# Fitting an antibody Fv to a DUF433 surface

The site on this cyanobacterial DUF433 domain-containing protein poses a mixed chemical problem. Aromatic and aliphatic side chains lie among amides and charges on short helices and loops, so a binder must cover nonpolar surface without stranding polar groups. All structures and binding effects described here are computed, and none is measured.

Target sequence: MRTKLHARTIQKTPGVCGGQARIRNTRIPVWTLVSFHQQGADSTELLRNYPSLIPADLDAAWAYYQENQTEIDQIIQDDLAHG

Starting Fv: VH: QVQLQQSGAELARPGASVKLSCKASGYTFTSSLMQWLKQRPGQGLEWIGAINPRNDITKFTQKFKDKATLTADKSSTTAYMQLSSLASEDSAVYYCARFSFRNFSLDYWGQGTTLTVSS VL: QAVVTQESALTTSPGETVTLTCRSSTGAEIIFHLLNWVQEKPDHLFTGLIGGTSNRVPGVPARFSGSLIGDKAALIITGAQTEDEAIYFCALLLALLAVFGGGTKLTVL

Predicted structure:
Amino acid sequence: MRTKLHARTIQKTPGVCGGQARIRNTRIPVWTLVSFHQQGADSTELLRNYPSLIPADLDAAWAYYQENQTEIDQIIQDDLAHG
Amino acid sequence: QVQLQQSGAELARPGASVKLSCKASGYTFTSSLMQWLKQRPGQGLEWIGAINPRNDITKFTQKFKDKATLTADKSSTTAYMQLSSLASEDSAVYYCARFSFRNFSLDYWGQGTTLTVSS
Amino acid sequence: QAVVTQESALTTSPGETVTLTCRSSTGAEIIFHLLNWVQEKPDHLFTGLIGGTSNRVPGVPARFSGSLIGDKAALIITGAQTEDEAIYFCALLLALLAVFGGGTKLTVL
């Protein structure tokens, strides 16, 4: 599998999802997946409710979180505080 | 048959505290989140916070983080919300609602508890 | 803070298809997040209809469906019934936090 495919799994694009990290060209933010997962949603539940995702997308989101916890935690905290 | 039975109406004075309850039945209590909402007369619904009964992790809006305390008792399958330092703006109907990860839905709601705060 | 906007009222007749819409203050936020639709009937009887934007809660009649239409979420009632007269709320899920719209009063005559 080519390295460029893995590198494109998480993208930041100005004007899309507020420039926040997202899955591929989808409009699904990493922080949303992380937040639901932390609160008890498993991969099966997430894939059912985000049908454009595949299991590798969730793995990429978790790996991104492990390397970028402060970024993602701040976004989650800000959304709970402000809506 | 999923059911959320909330405690009865409360009358309180300013500055007091009240503890509202939500008895859950008909499902595995620890498999879903319990969320709490506020509705004042003539106004929409306002989200307060949530608790995961499995591990007692809670989340709140900034507005309610110092007003509300959420707990859950696994043995009685009952969720609780305590509201402190009551003021007139706390007069409202309060709902508990189950959040299910199966469909990411607030699928079952309690009947509401009316809280009246008066001097 | 996000604001979720719904029609204040709609009127339909039995057998007609009616579409209720839900948008956020930015519009784009609706398509990034999951939506809930909740029905309130008289005496504060709340029930969930749709979760995950389009997933019908078990036991909800098949005439209720949820979708995205452009930058709005939609609740579609195909073949409205008189018992569908109710207030319908949408809620934008910002992860756990649910931001509710003001509700749409649906009249069925």

Numbering is sequential along each chain and follows no antibody scheme. Binder residues are labelled heavy-chain or light-chain, and all others belong to the target. Each variant is compared with the parent, the best design up to that point.

## CDR-H3 and the surrounding loops

The first variant has tyrosine in place of heavy-chain Phe101, which packs against Gln39, Gly40, Ala41 and Glu45. It is predicted to bind less strongly than the parent. Tyrosine keeps most of the packing and hydrogen-bonds to the Gln39 backbone, but that bond may not repay the cost of desolvating a hydroxyl.

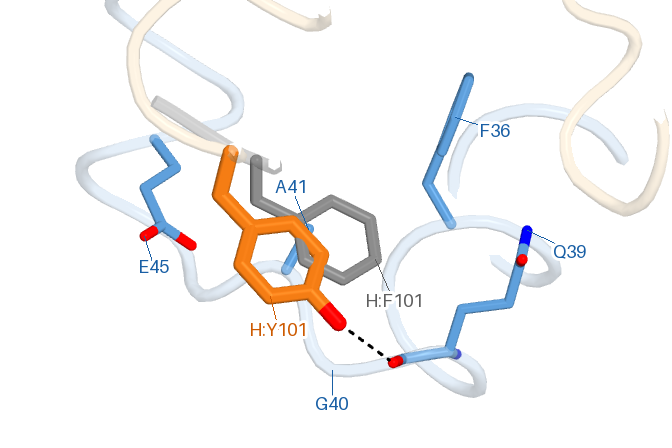
Tyrosine in place of heavy-chain Phe101 near Gln39, Gly40, Ala41 and Glu45, with the old side chain gray, the new one orange and target residues blue. Throughout, dashed lines are the polar contacts of just the one model drawn; the description keeps to bonds found in a majority of the models.

The next variant puts glutamate in place of heavy-chain Phe101, phenylalanine in place of heavy-chain Leu33, arginine in place of light-chain Leu93 and leucine in place of light-chain Val99. Light-chain Leu93 packs against Phe36, while heavy-chain Leu33 grazes Gln39 and light-chain Val99 grazes Gly83. The variant loses heavily on predicted affinity. No reliable pose emerges; charges introduced beside Phe36 and Glu45 are plausible causes.

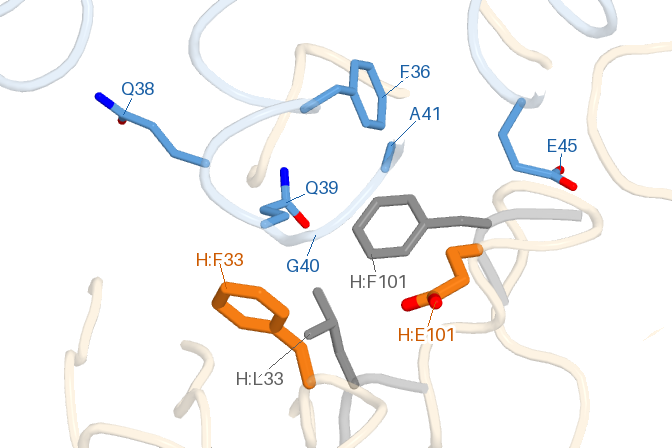
Glutamate and phenylalanine in place of heavy-chain Phe101 and Leu33, with Phe36, Gln39 and Glu45.

Tyrosine in place of heavy-chain Phe101 returns, with methionine in place of light-chain Ala95 and asparagine in place of light-chain Leu96. The alanine lightly touches Trp31, Ser35 and Phe36, and the leucine rests on Gln39. Bearing these edits, the binder is expected to bind far less strongly. Its placement is uncertain, and since tyrosine alone costs less, the light-chain pair probably adds to the damage.

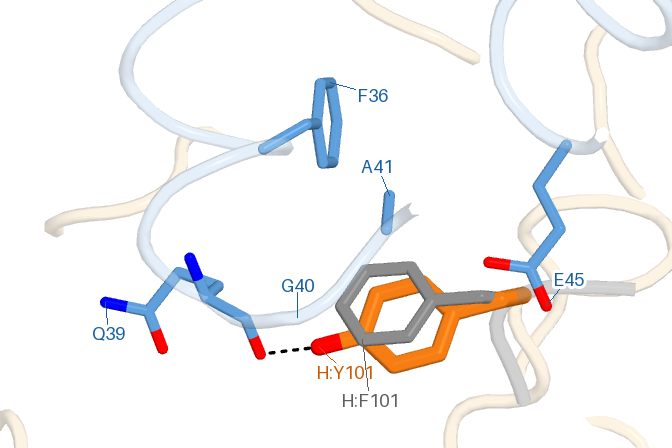
Tyrosine in place of heavy-chain Phe101, with Phe36, Gln39 and Glu45.

Glutamate in place of heavy-chain Phe101 next accompanies serine in place of heavy-chain Asn52, arginine in place of light-chain Glu29 and isoleucine in place of light-chain Phe32. The asparagine bonds to the Gln39 backbone, light-chain Phe32 covers Val16, Cys17 and Arg27, and light-chain Glu29 has no stable contact. This variant is a far weaker predicted binder. Without a dependable pose, repulsion between the new glutamate and Glu45 is only one possibility.

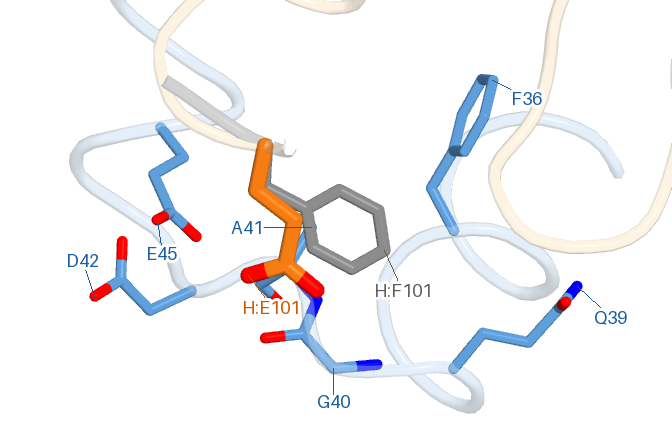
Glutamate in place of heavy-chain Phe101, laid onto the parent's pose near Gln39, Asp42 and Glu45.

Heavy-chain Phe104 sits against Phe36, Glu45, Leu46 and Asn49. A variant puts tryptophan in its place, with lysine in place of heavy-chain Leu33 and valine in place of light-chain Leu93. Its computed affinity is far lower. It finds no settled pose, perhaps because a larger ring and a shorter aliphatic side chain both disturb the fit around Phe36.

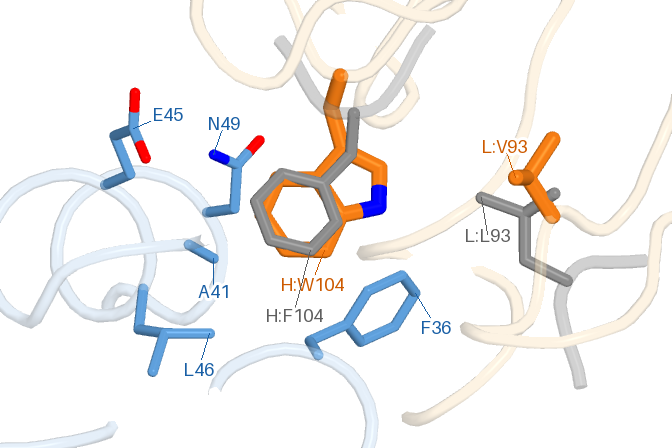
Tryptophan in place of heavy-chain Phe104 and valine in place of light-chain Leu93, with Phe36, Leu46 and Asn49.

## Contacts with Asn49, Arg27 and Leu80

Tyrosine in place of light-chain Asn55, which hydrogen-bonds to Asn49, comes with threonine in place of both heavy-chain Arg54 and light-chain Glu29, neither in steady contact. The prediction is worse than for the parent. None of the new residues holds the target, and light-chain packing on Arg27 and Trp31 disappears, so lost contacts seemingly go uncompensated.

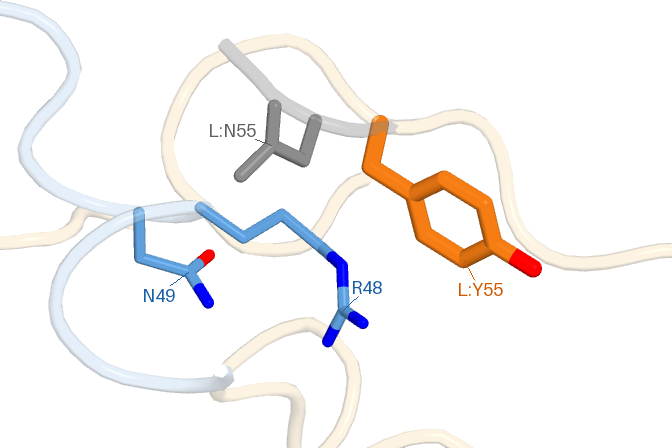
Tyrosine in place of light-chain Asn55, with Arg48 and Asn49.

Arginine in place of heavy-chain Phe104 is combined with aspartate in place of light-chain Ile31, which lies on Arg27, and glutamate in place of light-chain Leu94, which brushes Trp31. The variant is predicted to bind far less strongly. It cannot be placed reliably; a charge beside Phe36 and Leu46 is a likely liability, though not an isolated one.

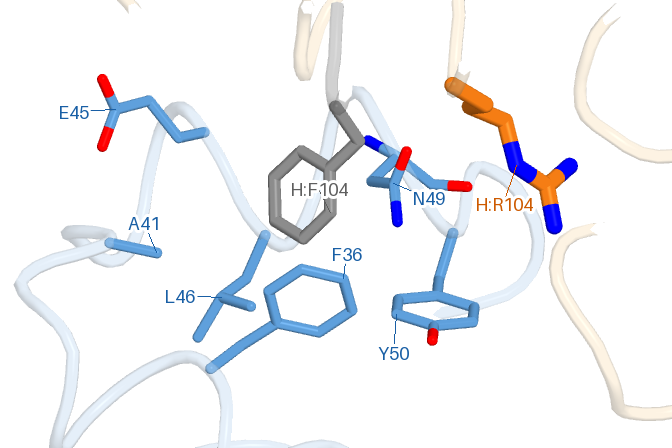
Arginine in place of heavy-chain Phe104, with Phe36, Leu46 and Tyr50.

Tyrosine in place of heavy-chain Lys59, which packs against Leu80, roughly ties on predicted affinity. The ring only skims Gln39, while light-chain Ala95 gains a backbone hydrogen bond to that residue. Loss and gain may cancel, and the parent is retained.

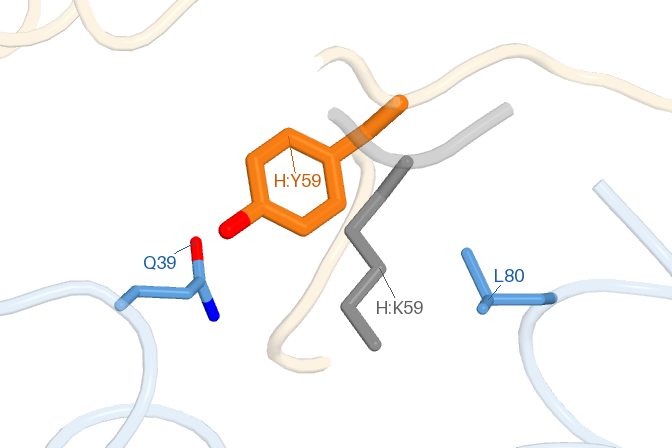
Tyrosine in place of heavy-chain Lys59, with Gln39 and Leu80.

## CDR-L3 and the Phe36 helix

With glycine in place of light-chain Ala95, a marginal contact of Trp31, Ser35 and Phe36, the binder is expected to bind more strongly. The pose shifts, bringing heavy-chain Phe99 and Phe101 onto Phe36 and light-chain His33 onto Pro29, while some contacts with Asn49, Arg27 and Cys17 lapse. Glycine itself touches little, so removing the methyl probably lets its neighbours seat better. This variant becomes the parent.

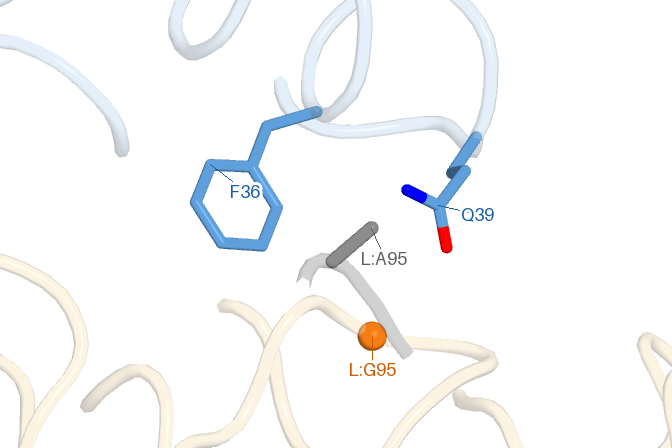
Glycine in place of light-chain Ala95 near Phe36 and Gln39, with the old binder laid onto the new pose.

Tryptophan in place of light-chain Gly95, which just reaches Phe36 and Gln39, gives a far weaker predicted binder. The indole packs against Ser35, Gln38, Gln39 and Leu80, but the pose moves. Heavy-chain Phe101 leaves Phe36, light-chain His33 loses Pro29 and Thr32, and heavy-chain Arg102 approaches the like-charged Arg48. Bulk here appears to gain local contact at the expense of the wider fit.

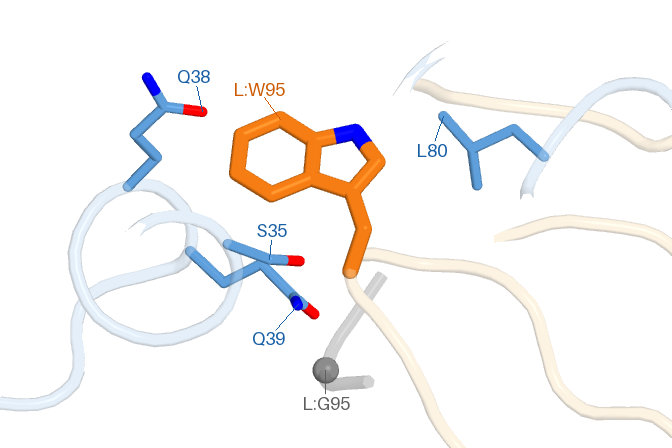
Tryptophan in place of light-chain Gly95 near Ser35, Gln38, Gln39 and Leu80, with the old binder laid onto the new pose.

The next variant has lysine in place of heavy-chain Arg54 and Arg102, and tyrosine in place of light-chain Leu97. Heavy-chain Arg54 grazes Gln38 to Gly40, heavy-chain Arg102 makes a backbone hydrogen bond to Arg48, and the leucine skims Asp79 and Leu80. Computed affinity is lower. The replacements make faint contact at best, and the shifted pose breaks light-chain links to Arg27 and Thr32, which may explain the decline.

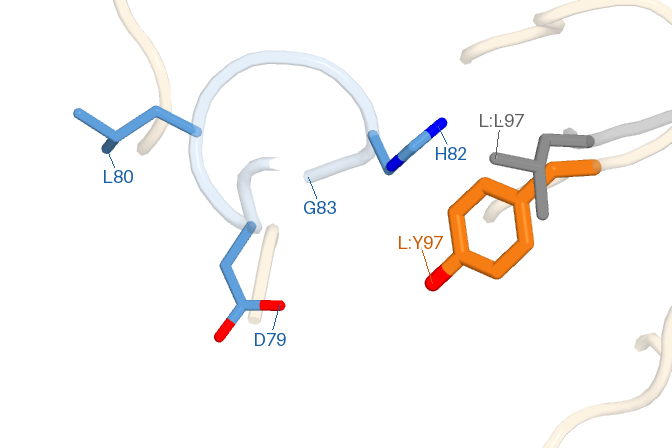
Tyrosine in place of light-chain Leu97, with Asp79, Leu80, His82 and Gly83.

## CDR-L1, CDR-L2 and CDR-H2

Glutamate in place of light-chain His33 comes with aspartate in place of light-chain Ile31 and glycine in place of heavy-chain Asp56. Only the histidine has steady contacts, packing against Pro29, Thr32 and Tyr50 and bonding to Thr32. The prediction is better than for the parent, and all three edits carry forward. In a shifted pose, the glutamate meets Pro51 and hydrogen-bonds to Ser52, and the aspartate approaches Arg27. CDR-H2 gains contacts with Gln39, Asp79 and Leu80, which may help offset lost heavy-chain Phe101 packing and a broken Arg27 salt bridge.

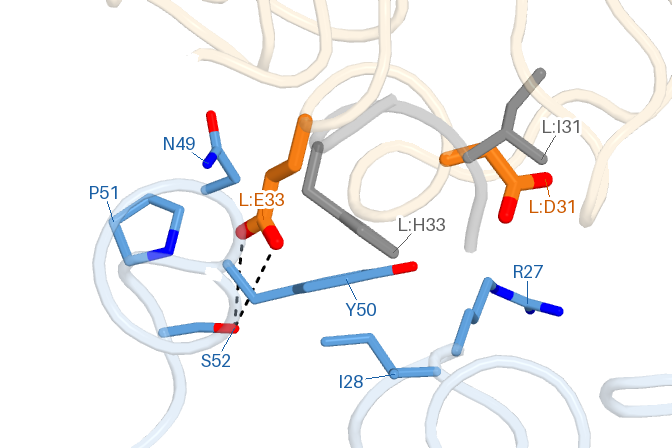
Glutamate and aspartate in place of light-chain His33 and Ile31 near Arg27, Pro51 and Ser52, with the old binder laid onto the new pose.

Another variant carries lysine in place of heavy-chain Arg54, leucine in place of heavy-chain Ile57, glycine in place of light-chain Ile30 and histidine in place of light-chain Asn55. The old residues respectively bond to the Gln38 backbone, cover Leu80, graze Arg27, and bond to Asn49 and the Arg48 backbone. Binding is predicted to be weaker. Histidine engages Arg48, but as the pose shifts CDR-H2 gives up contacts with Gln38, Gln39, Asp79 and Leu80, a likely source of the loss.

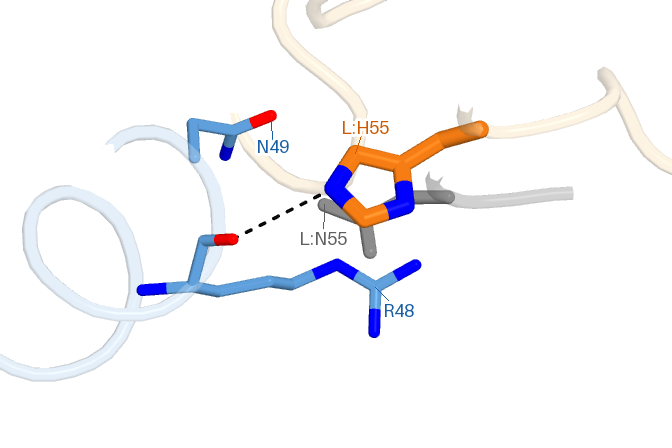
Histidine in place of light-chain Asn55, with Arg48 and Asn49.

Leucine in place of heavy-chain Ile57 and histidine in place of light-chain Asn55 recur, now with lysine in place of light-chain Ser54, which has no stable contact. The variant about ties on predicted affinity and is not adopted. Leucine retains Leu80, histidine again holds Arg48, and lysine brushes Pro51. The shared pair thus seems tolerable, implicating the previous variant's other edits unless this lysine compensates.

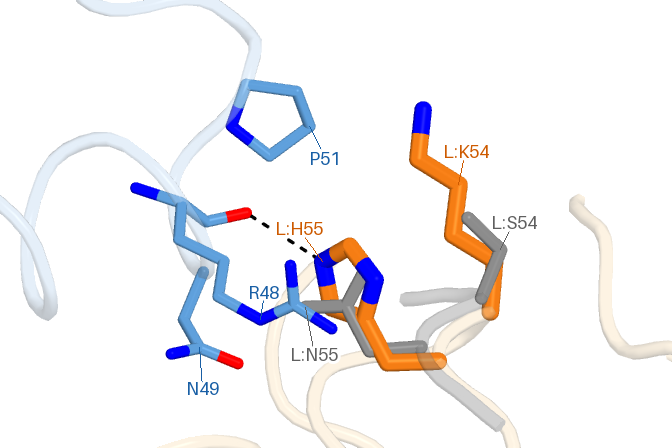
Histidine and lysine in place of light-chain Asn55 and Ser54, with Arg48, Asn49 and Pro51.

Aspartate in place of light-chain Glu33, the partner of Pro51 and Ser52, joins serine, histidine and leucine in place of heavy-chain Leu33, Asn52 and Phe99. Of these, the leucine grazes Gln39, the asparagine bonds to it, and the phenylalanine covers Phe36. The binder is expected to bind far less strongly. Histidine hardly reaches Gln39 and the three smaller side chains lose contact, suggesting that reach matters.

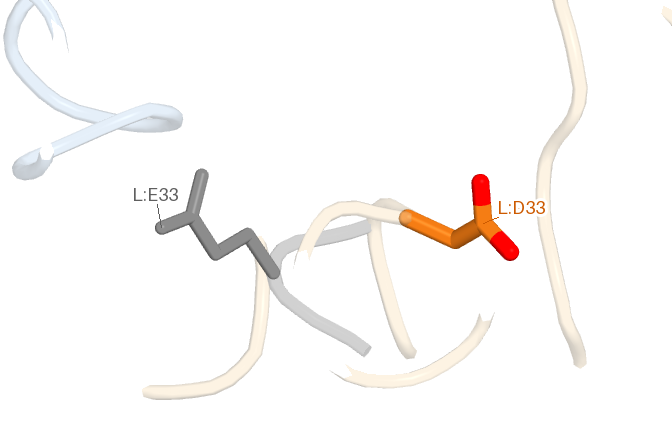
Aspartate in place of light-chain Glu33, with the old binder laid onto the new pose and no target residue close enough to draw.

## The light chain around Phe36 and Tyr50

Phenylalanine in place of both light-chain Leu34 and Leu96 accompanies tyrosine in place of the non-contacting light-chain Thr53. Both leucines pack against Phe36, the former also against Tyr50 and the latter against Gln39. This is a far weaker predicted binder. Both new phenylalanines miss Phe36, and the displaced CDR-H2 loses contacts with Gln38, Gln39 and Leu80. The rings may be too bulky for this seam.

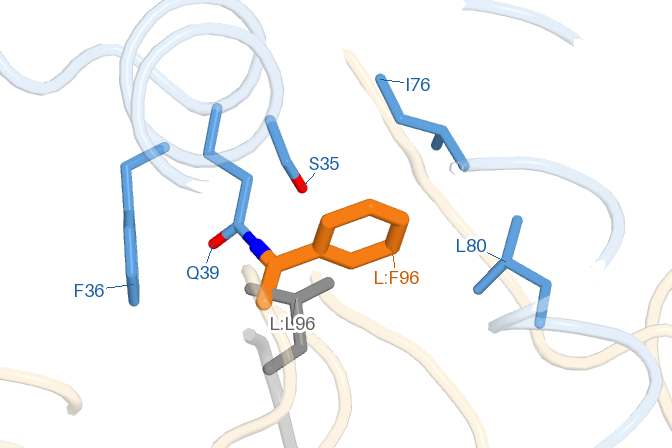
Phenylalanine in place of light-chain Leu96, with Ser35, Phe36 and Gln39.

A further variant has glycine, proline, histidine and methionine in place of light-chain Phe32, Leu34, Asn55 and Leu94. Light-chain Leu34 covers Phe36 and Tyr50, the asparagine bonds to Arg48 and Asn49, and the other two lack steady contacts. Computed affinity is higher, and the edits are kept. Methionine reaches Trp31 and Thr32, proline retains Tyr50, and histidine bonds to both backbone and side chain of Arg48. The pose shifts, trading CDR-H2 contacts for heavy-chain framework contacts with Leu80, Ala81 and Gly83. The broader fit probably helps, but no single edit can take the credit.

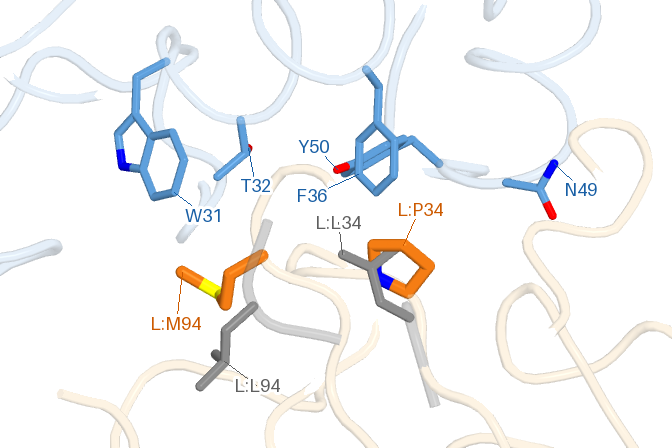
Proline and methionine in place of light-chain Leu34 and Leu94, with Trp31, Thr32, Phe36 and Tyr50.

## The resulting interface

This last variant is the best overall, with a confidently modelled interface and far stronger predicted binding than the starting Fv. It carries heavy-chain Gly56 and light-chain Asp31, Gly32, Glu33, Pro34, His55, Met94 and Gly95.

Final Fv: VH: QVQLQQSGAELARPGASVKLSCKASGYTFTSSLMQWLKQRPGQGLEWIGAINPRNGITKFTQKFKDKATLTADKSSTTAYMQLSSLASEDSAVYYCARFSFRNFSLDYWGQGTTLTVSS VL: QAVVTQESALTTSPGETVTLTCRSSTGAEIDGEPLNWVQEKPDHLFTGLIGGTSHRVPGVPARFSGSLIGDKAALIITGAQTEDEAIYFCALLMGLLAVFGGGTKLTVL

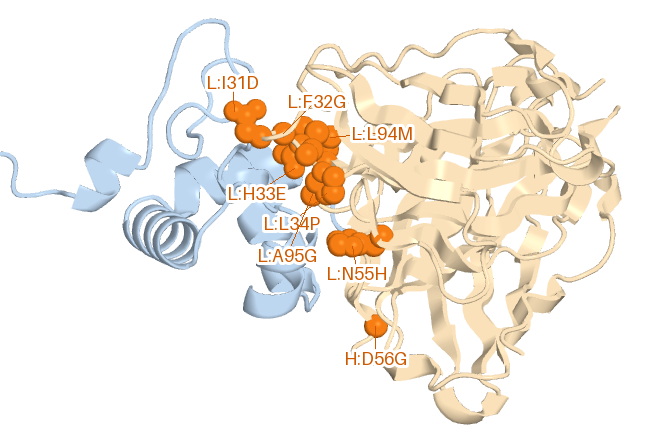
The final complex, with the target pale blue, the binder pale orange and side chains that differ from the start as orange spheres.

The predictions favor a nonpolar centre, with heavy-chain Phe99 and Phe104 and light-chain Leu93 and Leu96 around Phe36, and heavy-chain Phe101 over Gln39 to Ala41 and Glu45. The clearest single-edit preferences are phenylalanine over tyrosine at heavy-chain 101 and glycine at light-chain 95, whose backbone finally bonds to Ser35.

At the rim, they favor a combination whose members are not tested singly. Light-chain Glu29 and Asp31 face Arg27, light-chain Glu33 bonds to Thr32 and Tyr50, and light-chain His55 bonds to Arg48. Compact light-chain Pro34 rests on Tyr50, flexible light-chain Met94 covers Trp31, and the heavy-chain framework holds Leu80 to Gly83. The predictions argue against bulk at light-chain 95 and, less directly, against charges or larger rings around Phe36.